# Designing a minibinder against 3-oxoacyl-[acyl-carrier-protein] reductase

The target is a eukaryotic 3-oxoacyl-[acyl-carrier-protein] reductase, an enzyme of fatty acid synthesis.

Target sequence, possibly only one domain: MMRMKPDQWQDVIDTNLSSVFYASQARAHAATKVMGKQRRGRIINIASVVGITGNAGQANYSAAKAGVIGLTKTIAREWAARNITANAVAPGFIASDMTAAIDKKYEEAILKSIPLGRYGQPEEVAGLVRFLALDPAAAYITGQTYTIDGGMVMN

Starting binder, 84 residues: SDELVERYKREARRFLEIVRRRFAEGDPEVEEDQEPEVEQLGEGVFVQRLRFEAGPLTVDVTIETDPDYGLQATVVVRERDDDD

Modelled complex:
Amino acid sequence: MMRMKPDQWQDVIDTNLSSVFYASQARAHAATKVMGKQRRGRIINIASVVGITGNAGQANYSAAKAGVIGLTKTIAREWAARNITANAVAPGFIASDMTAAIDKKYEEAILKSIPLGRYGQPEEVAGLVRFLALDPAAAYITGQTYTIDGGMVMN
Amino acid sequence: SDELVERYKREARRFLEIVRRRFAEGDPEVEEDQEPEVEQLGEGVFVQRLRFEAGPLTVDVTIETDPDYGLQATVVVRERDDDD
Repeated sequence: MMRMKPDQWQDVIDTNLSSVFYASQARAHAATKVMGKQRRGRIINIASVVGITGNAGQANYSAAKAGVIGLTKTIAREWAARNITANAVAPGFIASDMTAAIDKKYEEAILKSIPLGRYGQPEEVAGLVRFLALDPAAAYITGQTYTIDGGMVMN
Repeated sequence: SDELVERYKREARRFLEIVRRRFAEGDPEVEEDQEPEVEQLGEGVFVQRLRFEAGPLTVDVTIETDPDYGLQATVVVRERDDDD
């Protein structure tokens, strides 16, 4: 892996995080004004396990997903006094058209790297999102990152 | 490529619908056929947004797709009010 120079790294961070931050920041800004008045709200950002572990050849993607995790923690700290929680969900390999296109031999290696031995389903990710969004128990959960990855990554 | 961009857009839409459906379980008042708003932010970069009510709550899902970074999503849940 070629090491980037400091200014190249800063340019990558600024450009990529600005793109990610643009949608998330605009959403968070508008929503936090309303939620702040209500003194209630929940924000769930979708990151990736790659934002936690990194992955060879994916420096930009890994940095952007790690940035989502960092943003989530900042939002959680800044808005806790208004009873607003912010959490991240970090999926592993989830069934999709893209995973369906994976070469069979690579798929076998991927599945062996997953302790549960299968891809996750989008419905499983959505279920965790719903728990964080709606469940009374989730009211005490903030600033956290939840991997949903069949055991690929254990913190 | 144009095919990769369209694939990401389709995946984002599918995930949006799955999230809405998951919230609709146990709440028959959640609308199931609302189309997401779609906005292009740049070459190959799209944002899809869906806002729906789940009982006393407003749920707002934003999914950005980027050919270099894949799918990124934010879900915001707040209390429903008449001004929204």

The site consists of a target strand, Gly41 to Ile46, and the helices and loops around it. The binder's fourth strand pairs with that strand, while its first helix runs from target Met98 to Leu134. Each mutant is compared with the parent, the best design up to that point. All structures and outcomes here are model predictions, untested by experiment.

## 1. Ala54Leu

Judged against the parent, Ala54Leu confers improved predicted binding. On the binder's second strand, alanine makes no lasting contact, whereas leucine reaches target Leu134, plausibly burying more nonpolar surface. Binder Phe23 also gains contact with target Val129, and binder Glu25 forms a salt bridge with target Arg130. This mutant becomes the parent.

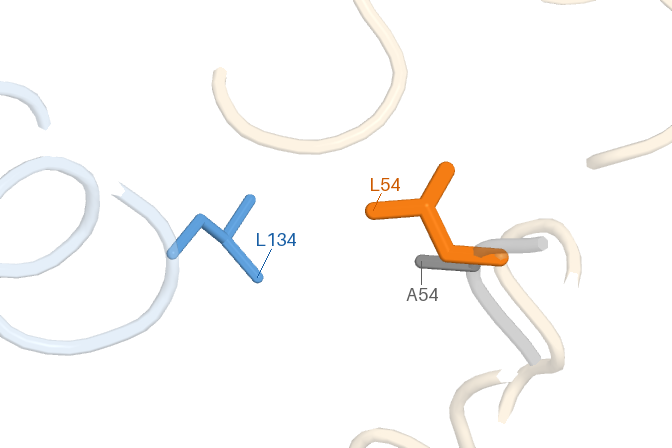
Ala54Leu beside target Leu134, with the old side chain gray, the new one orange and the target blue. In every panel, a dashed line is a polar contact in that particular model; the discussion ignores those that don't recur across predictions.

## 2. Gln72Met

Gln72Met is expected to leave binding about as it is. Glutamine, on the binder's fourth strand, rests against target Val68; methionine only grazes target Ile46 and Lys65. The more hydrophobic side chain apparently finds no snug fit, and Gln72 stays.

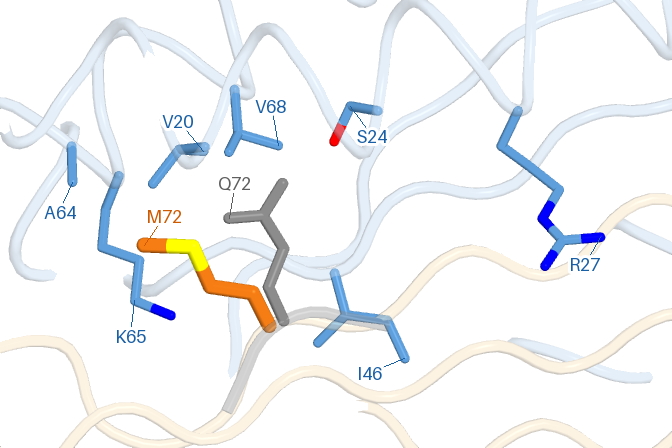
Gln72Met among target Val20, Ser24, Arg27, Ile46, Ala64, Lys65 and Val68.

## 3. Phe23Ile

With Phe23Ile, the modelled binder grips the target about as well as before. From the binder's helix, phenylalanine covers target Val129, Arg130, Ala133 and Leu134. Isoleucine retains Arg130 and Leu134 and adds a backbone hydrogen bond with Arg130, while the salt bridges of binder Arg10 and Glu25 disappear. A smaller hydrophobe seems sufficient, but the parent is unchanged.

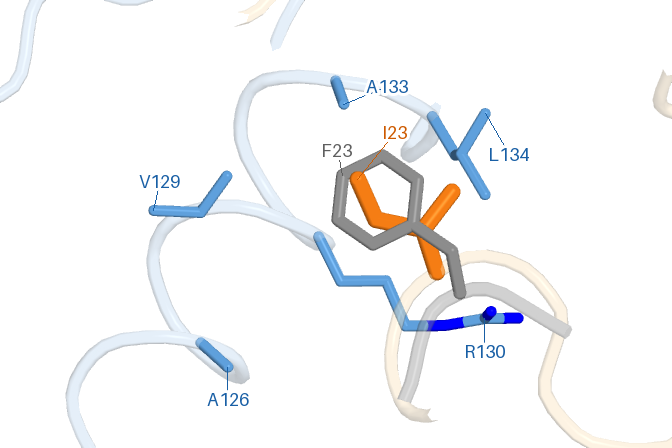
Phe23Ile with target Ala126, Val129, Arg130, Ala133 and Leu134.

## 4. Phe23Tyr

For Phe23Tyr, predicted affinity falls far below the parent's. The ring still meets target Arg130, Ala133 and Leu134 but leaves Val129, and binder Glu25 loses Arg130. Isoleucine tolerates those same losses, so they do not explain the drop. More likely, the added hydroxyl is poorly accommodated in this largely nonpolar patch. Phe23 stays.

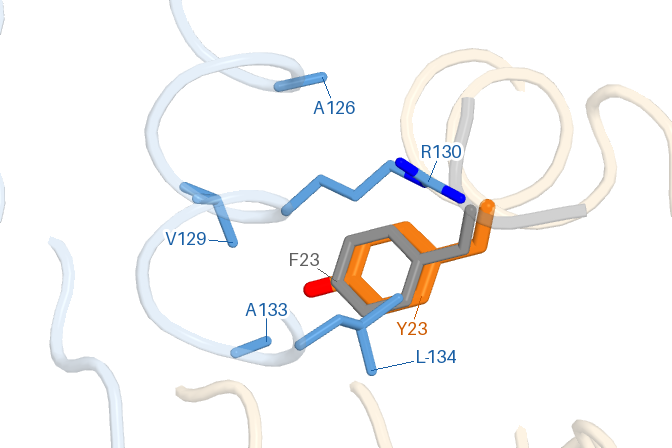
Phe23Tyr with target Ala126, Val129, Arg130, Ala133 and Leu134.

## 5. Phe23Lys + Leu71Phe

Compared with the parent, Phe23Lys + Leu71Phe confers greatly diminished predicted binding. Lysine holds none of phenylalanine's contacts, while binder position 71 keeps its backbone hydrogen bond with target Lys65. A positive charge facing nonpolar residues and target Arg130 is the likelier culprit, although the pairing prevents a firm assignment. Neither edit is kept.

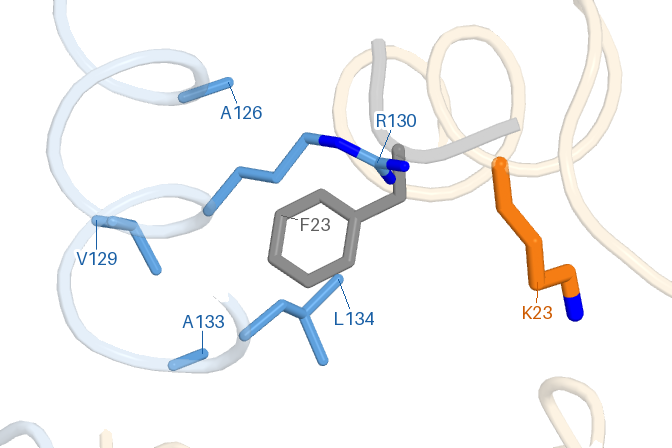
Phe23Lys with target Ala126, Val129, Arg130, Ala133 and Leu134.

## 6. Glu64Val + Asp81Thr

Glu64Val + Asp81Thr is expected to improve binding. On the binder's third strand, glutamate only skims target Ala23, whereas valine nestles against Val20, Ala23 and Ser24. In a binder loop, threonine brushes target Val34 and Gln38, where aspartate has no lasting partner. Binder Glu37 also gains a salt bridge with target Arg27.

Valine's fit against small, uncharged residues is an attractive explanation, but neither edit is tested alone. Both enter the parent.

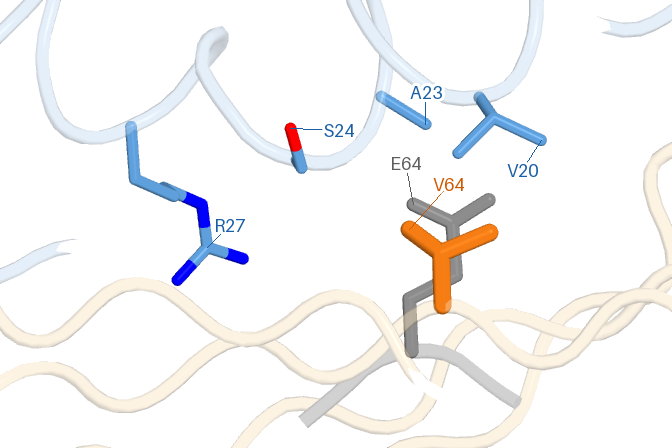
Glu64Val with target Val20, Ala23, Ser24 and Arg27.

## 7. Arg22Glu

With Arg22Glu, the predicted grip is about the same. Arginine, on the binder's helix, lies along target Ala126, Gly127 and Arg130; glutamate lies against Glu123 and Ala126. The backbone hydrogen bond with Arg130 persists. Charge seems to matter little here, perhaps because the target offers both signs nearby. Arg22 stays.

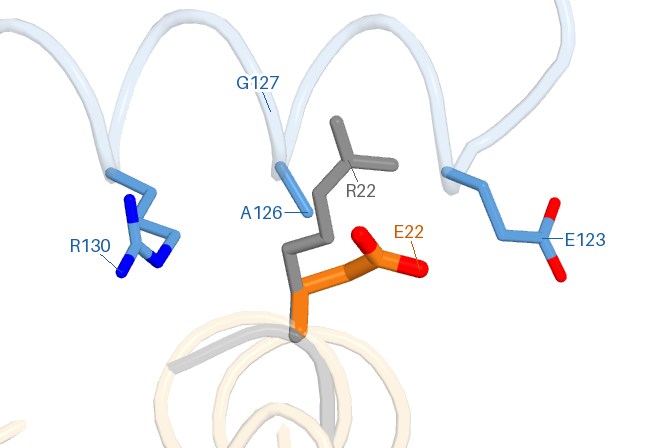
Arg22Glu with target Glu123, Ala126, Gly127 and Arg130.

## 8. Leu57Tyr

For Leu57Tyr, computed affinity roughly matches the parent's. On the binder's third strand, tyrosine turns leucine's glancing contact with target Leu134 into a fuller one. Binder Phe23 and Leu54 already cover that residue, which may leave little to gain. The edit is not adopted.

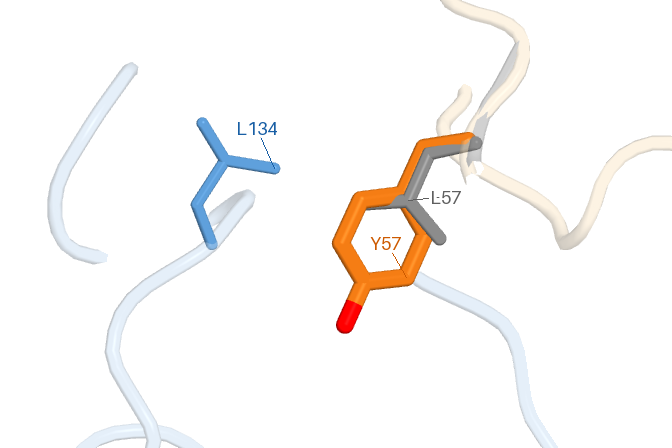
Leu57Tyr beside target Leu134.

## 9. Glu11Ile + Phe23Pro

Relative to the parent, Glu11Ile + Phe23Pro confers much weaker predicted binding. Isoleucine still touches target Met98 but cannot make glutamate's hydrogen bonds to Ser96 and the Met98 backbone. Proline retains only target Arg130 and may distort the binder's helix, where Phe15 also loses target Val125. Either edit could be responsible, and both are dropped.

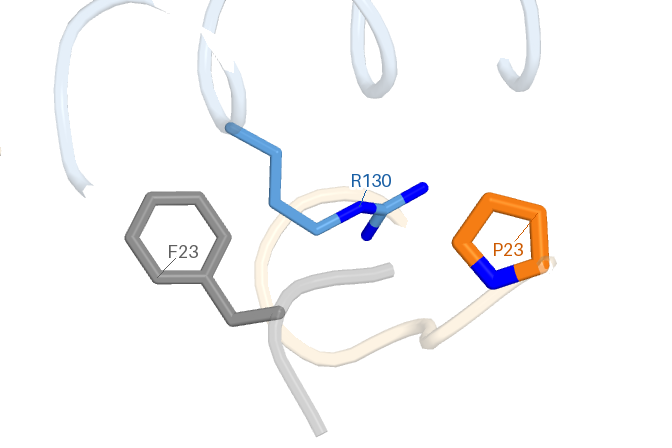
Phe23Pro near target Arg130, with the old binder laid onto the new pose.

## 10. Glu79Pro

Glu79Pro is expected to make little difference to binding. At the end of the binder's fourth strand, glutamate forms a backbone hydrogen bond with target Gln38 and a salt bridge with Arg40. Proline gives up both, but still touches these residues and adds Val34 and Met35. Nonpolar contact may offset the lost polar bonds. Glu79 stays.

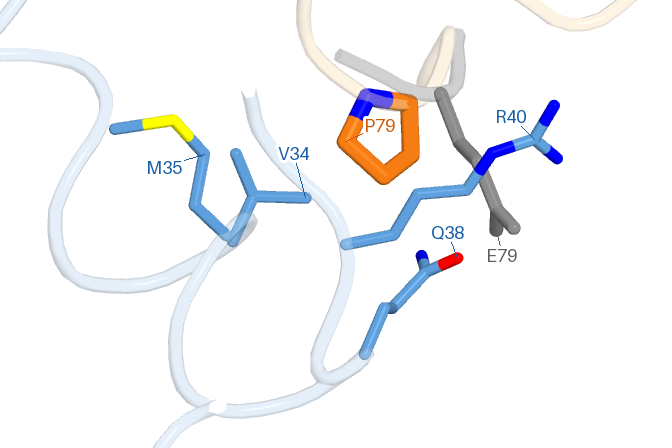
Glu79Pro with target Val34, Met35, Gln38 and Arg40.

## 11. Phe23Asp

With Phe23Asp, the modelled binder grips the target far less well. Aspartate keeps none of the ring's contacts and forms no salt bridge with target Arg130. Farther along the helix, binder Arg7 loses target Met98 and binder Glu11 loses target Ser96. This single edit supports the inference that position 23 needs a nonpolar side chain. It is discarded.

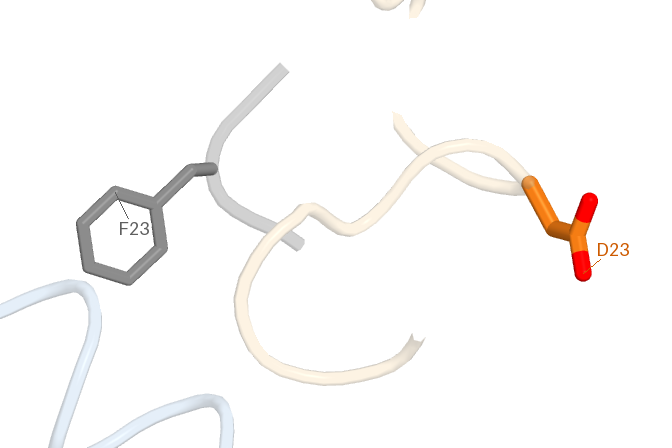
Phe23Asp, with the old binder laid onto the new pose and no target residue close enough to draw.

## 12. Leu71Pro

For Leu71Pro, predicted affinity stays level with the parent's. This position on the binder's fourth strand hydrogen-bonds to target Lys65 through its backbone, before and after the edit. Proline lacks an amide hydrogen but retains a carbonyl, which presumably accepts the bond. Leu71 stays.

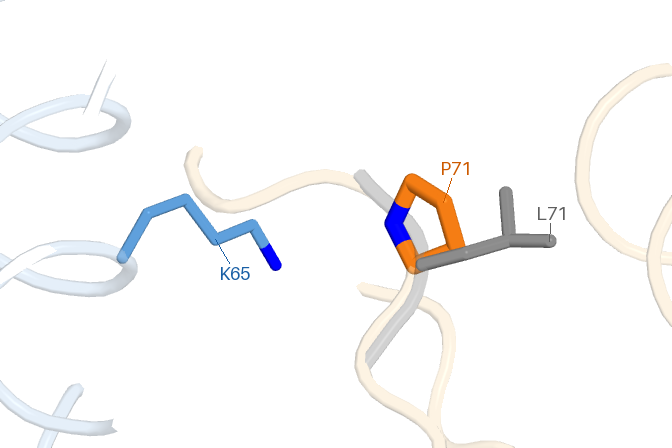
Leu71Pro beside target Lys65.

## 13. Val61Ile

Judged against the parent, Val61Ile confers no appreciable change in predicted binding. Neither residue, on the binder's third strand, makes lasting contact with the target, so the extra carbon probably adds nothing to the interface. The parent is retained.

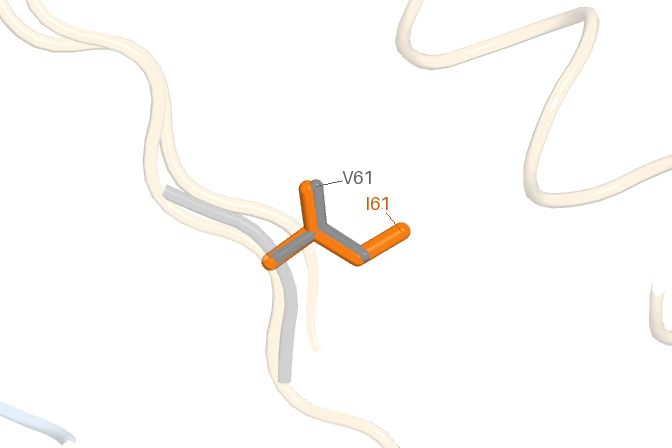
Val61Ile, with no target residue close enough to draw.

## 14. Ile18Thr

Ile18Thr is expected to leave binding much as it is. From the binder's helix, both side chains rest against target Pro122 and Glu123, and binder Arg14 gains a salt bridge with target Asp97. Threonine is branched like isoleucine, and this partly polar surface seems to accept its hydroxyl. Ile18 stays.

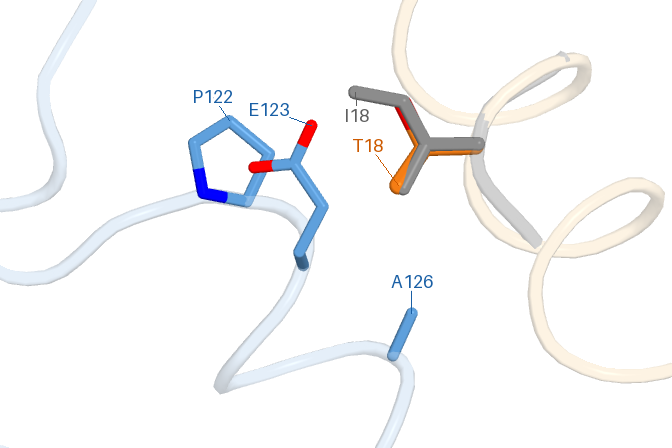
Ile18Thr with target Pro122, Glu123 and Ala126.

## 15. Val64Asp + Glu79Asp

With Val64Asp + Glu79Asp, the predicted grip worsens. Binder Asp64 trades valine's contacts with target Val20, Ala23 and Ser24 for a salt bridge with Arg27, while binder Glu37 loses its own bridge to that arginine. Binder Asp79 preserves the bonds with target Gln38 and Arg40. The lost packing at position 64 is therefore the likelier cause, though it is not isolated. Neither edit is kept.

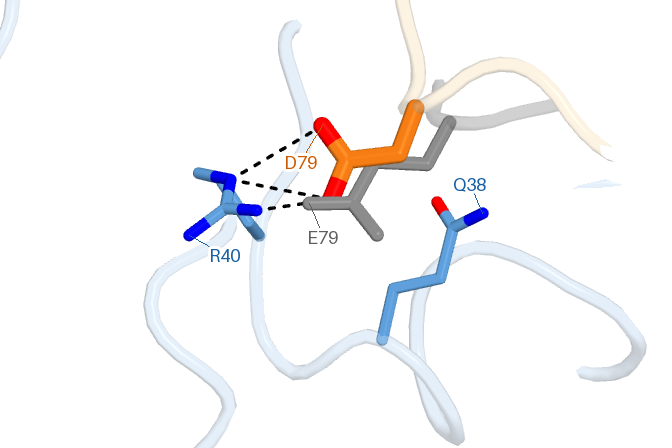
Glu79Asp with target Gln38 and Arg40.

## 16. Val75Pro

For Val75Pro, predicted affinity drops steeply. Valine, in the middle of the binder's fourth strand, pairs backbone to backbone with target Ile44 and touches the Ile44 and Val129 side chains. The mutant cannot be placed reliably on the target, so its contacts are unknown. Proline's missing amide hydrogen and rigid ring probably disrupt the strand pairing. Val75 stays.

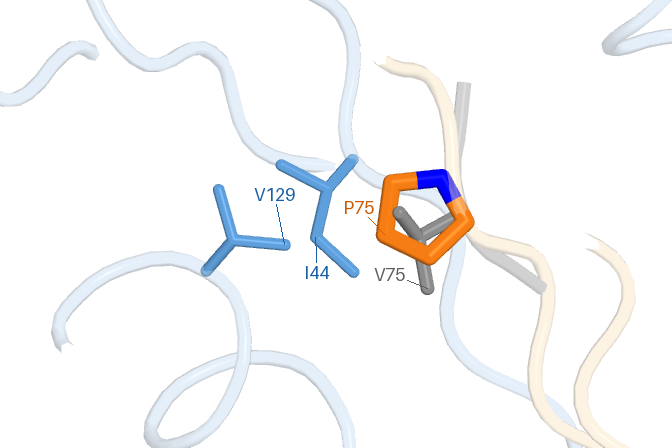
Val75Pro with target Ile44 and Val129.

## What the target asks of a binder

The best design is the parent established by mutant 6, carrying Ala54Leu + Glu64Val + Asp81Thr. It is predicted to bind far better than the starting design, with a confidently modelled interface.

Final sequence: SDELVERYKREARRFLEIVRRRFAEGDPEVEEDQEPEVEQLGEGVFVQRLRFELGPLTVDVTIVTDPDYGLQATVVVRERTDDD

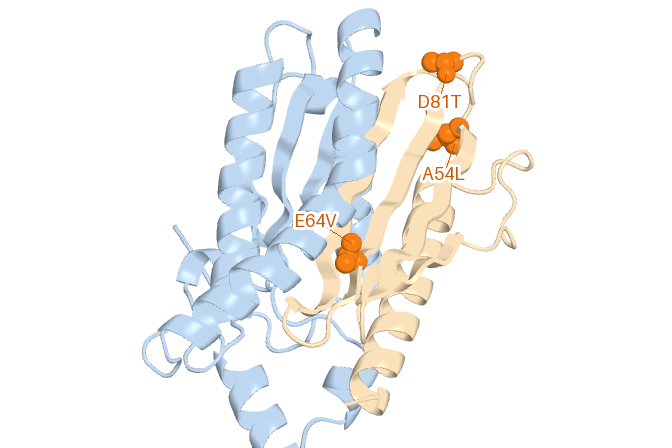
The whole final complex, target pale blue and binder pale orange, with side chains that differ from the start as orange spheres.

The predictions favor an intact strand pairing of binder Ala73, Val75 and Val77 with target Ile46, Ile44 and Arg42. They also favor nonpolar cover for the target patch from Val129 to Leu134: phenylalanine or isoleucine at binder position 23, supported by leucine at 54. Valine at binder position 64 appears to suit target Val20, Ala23 and Ser24 better than an acid does, although that evidence comes only from paired edits.

Binder positions 18, 22, 57, 61, 71, 72 and 79 each tolerate a substitution without predicted gain. The changes to avoid are tyrosine or aspartate at 23, probably lysine and proline there too, and proline at 75, within the paired strand.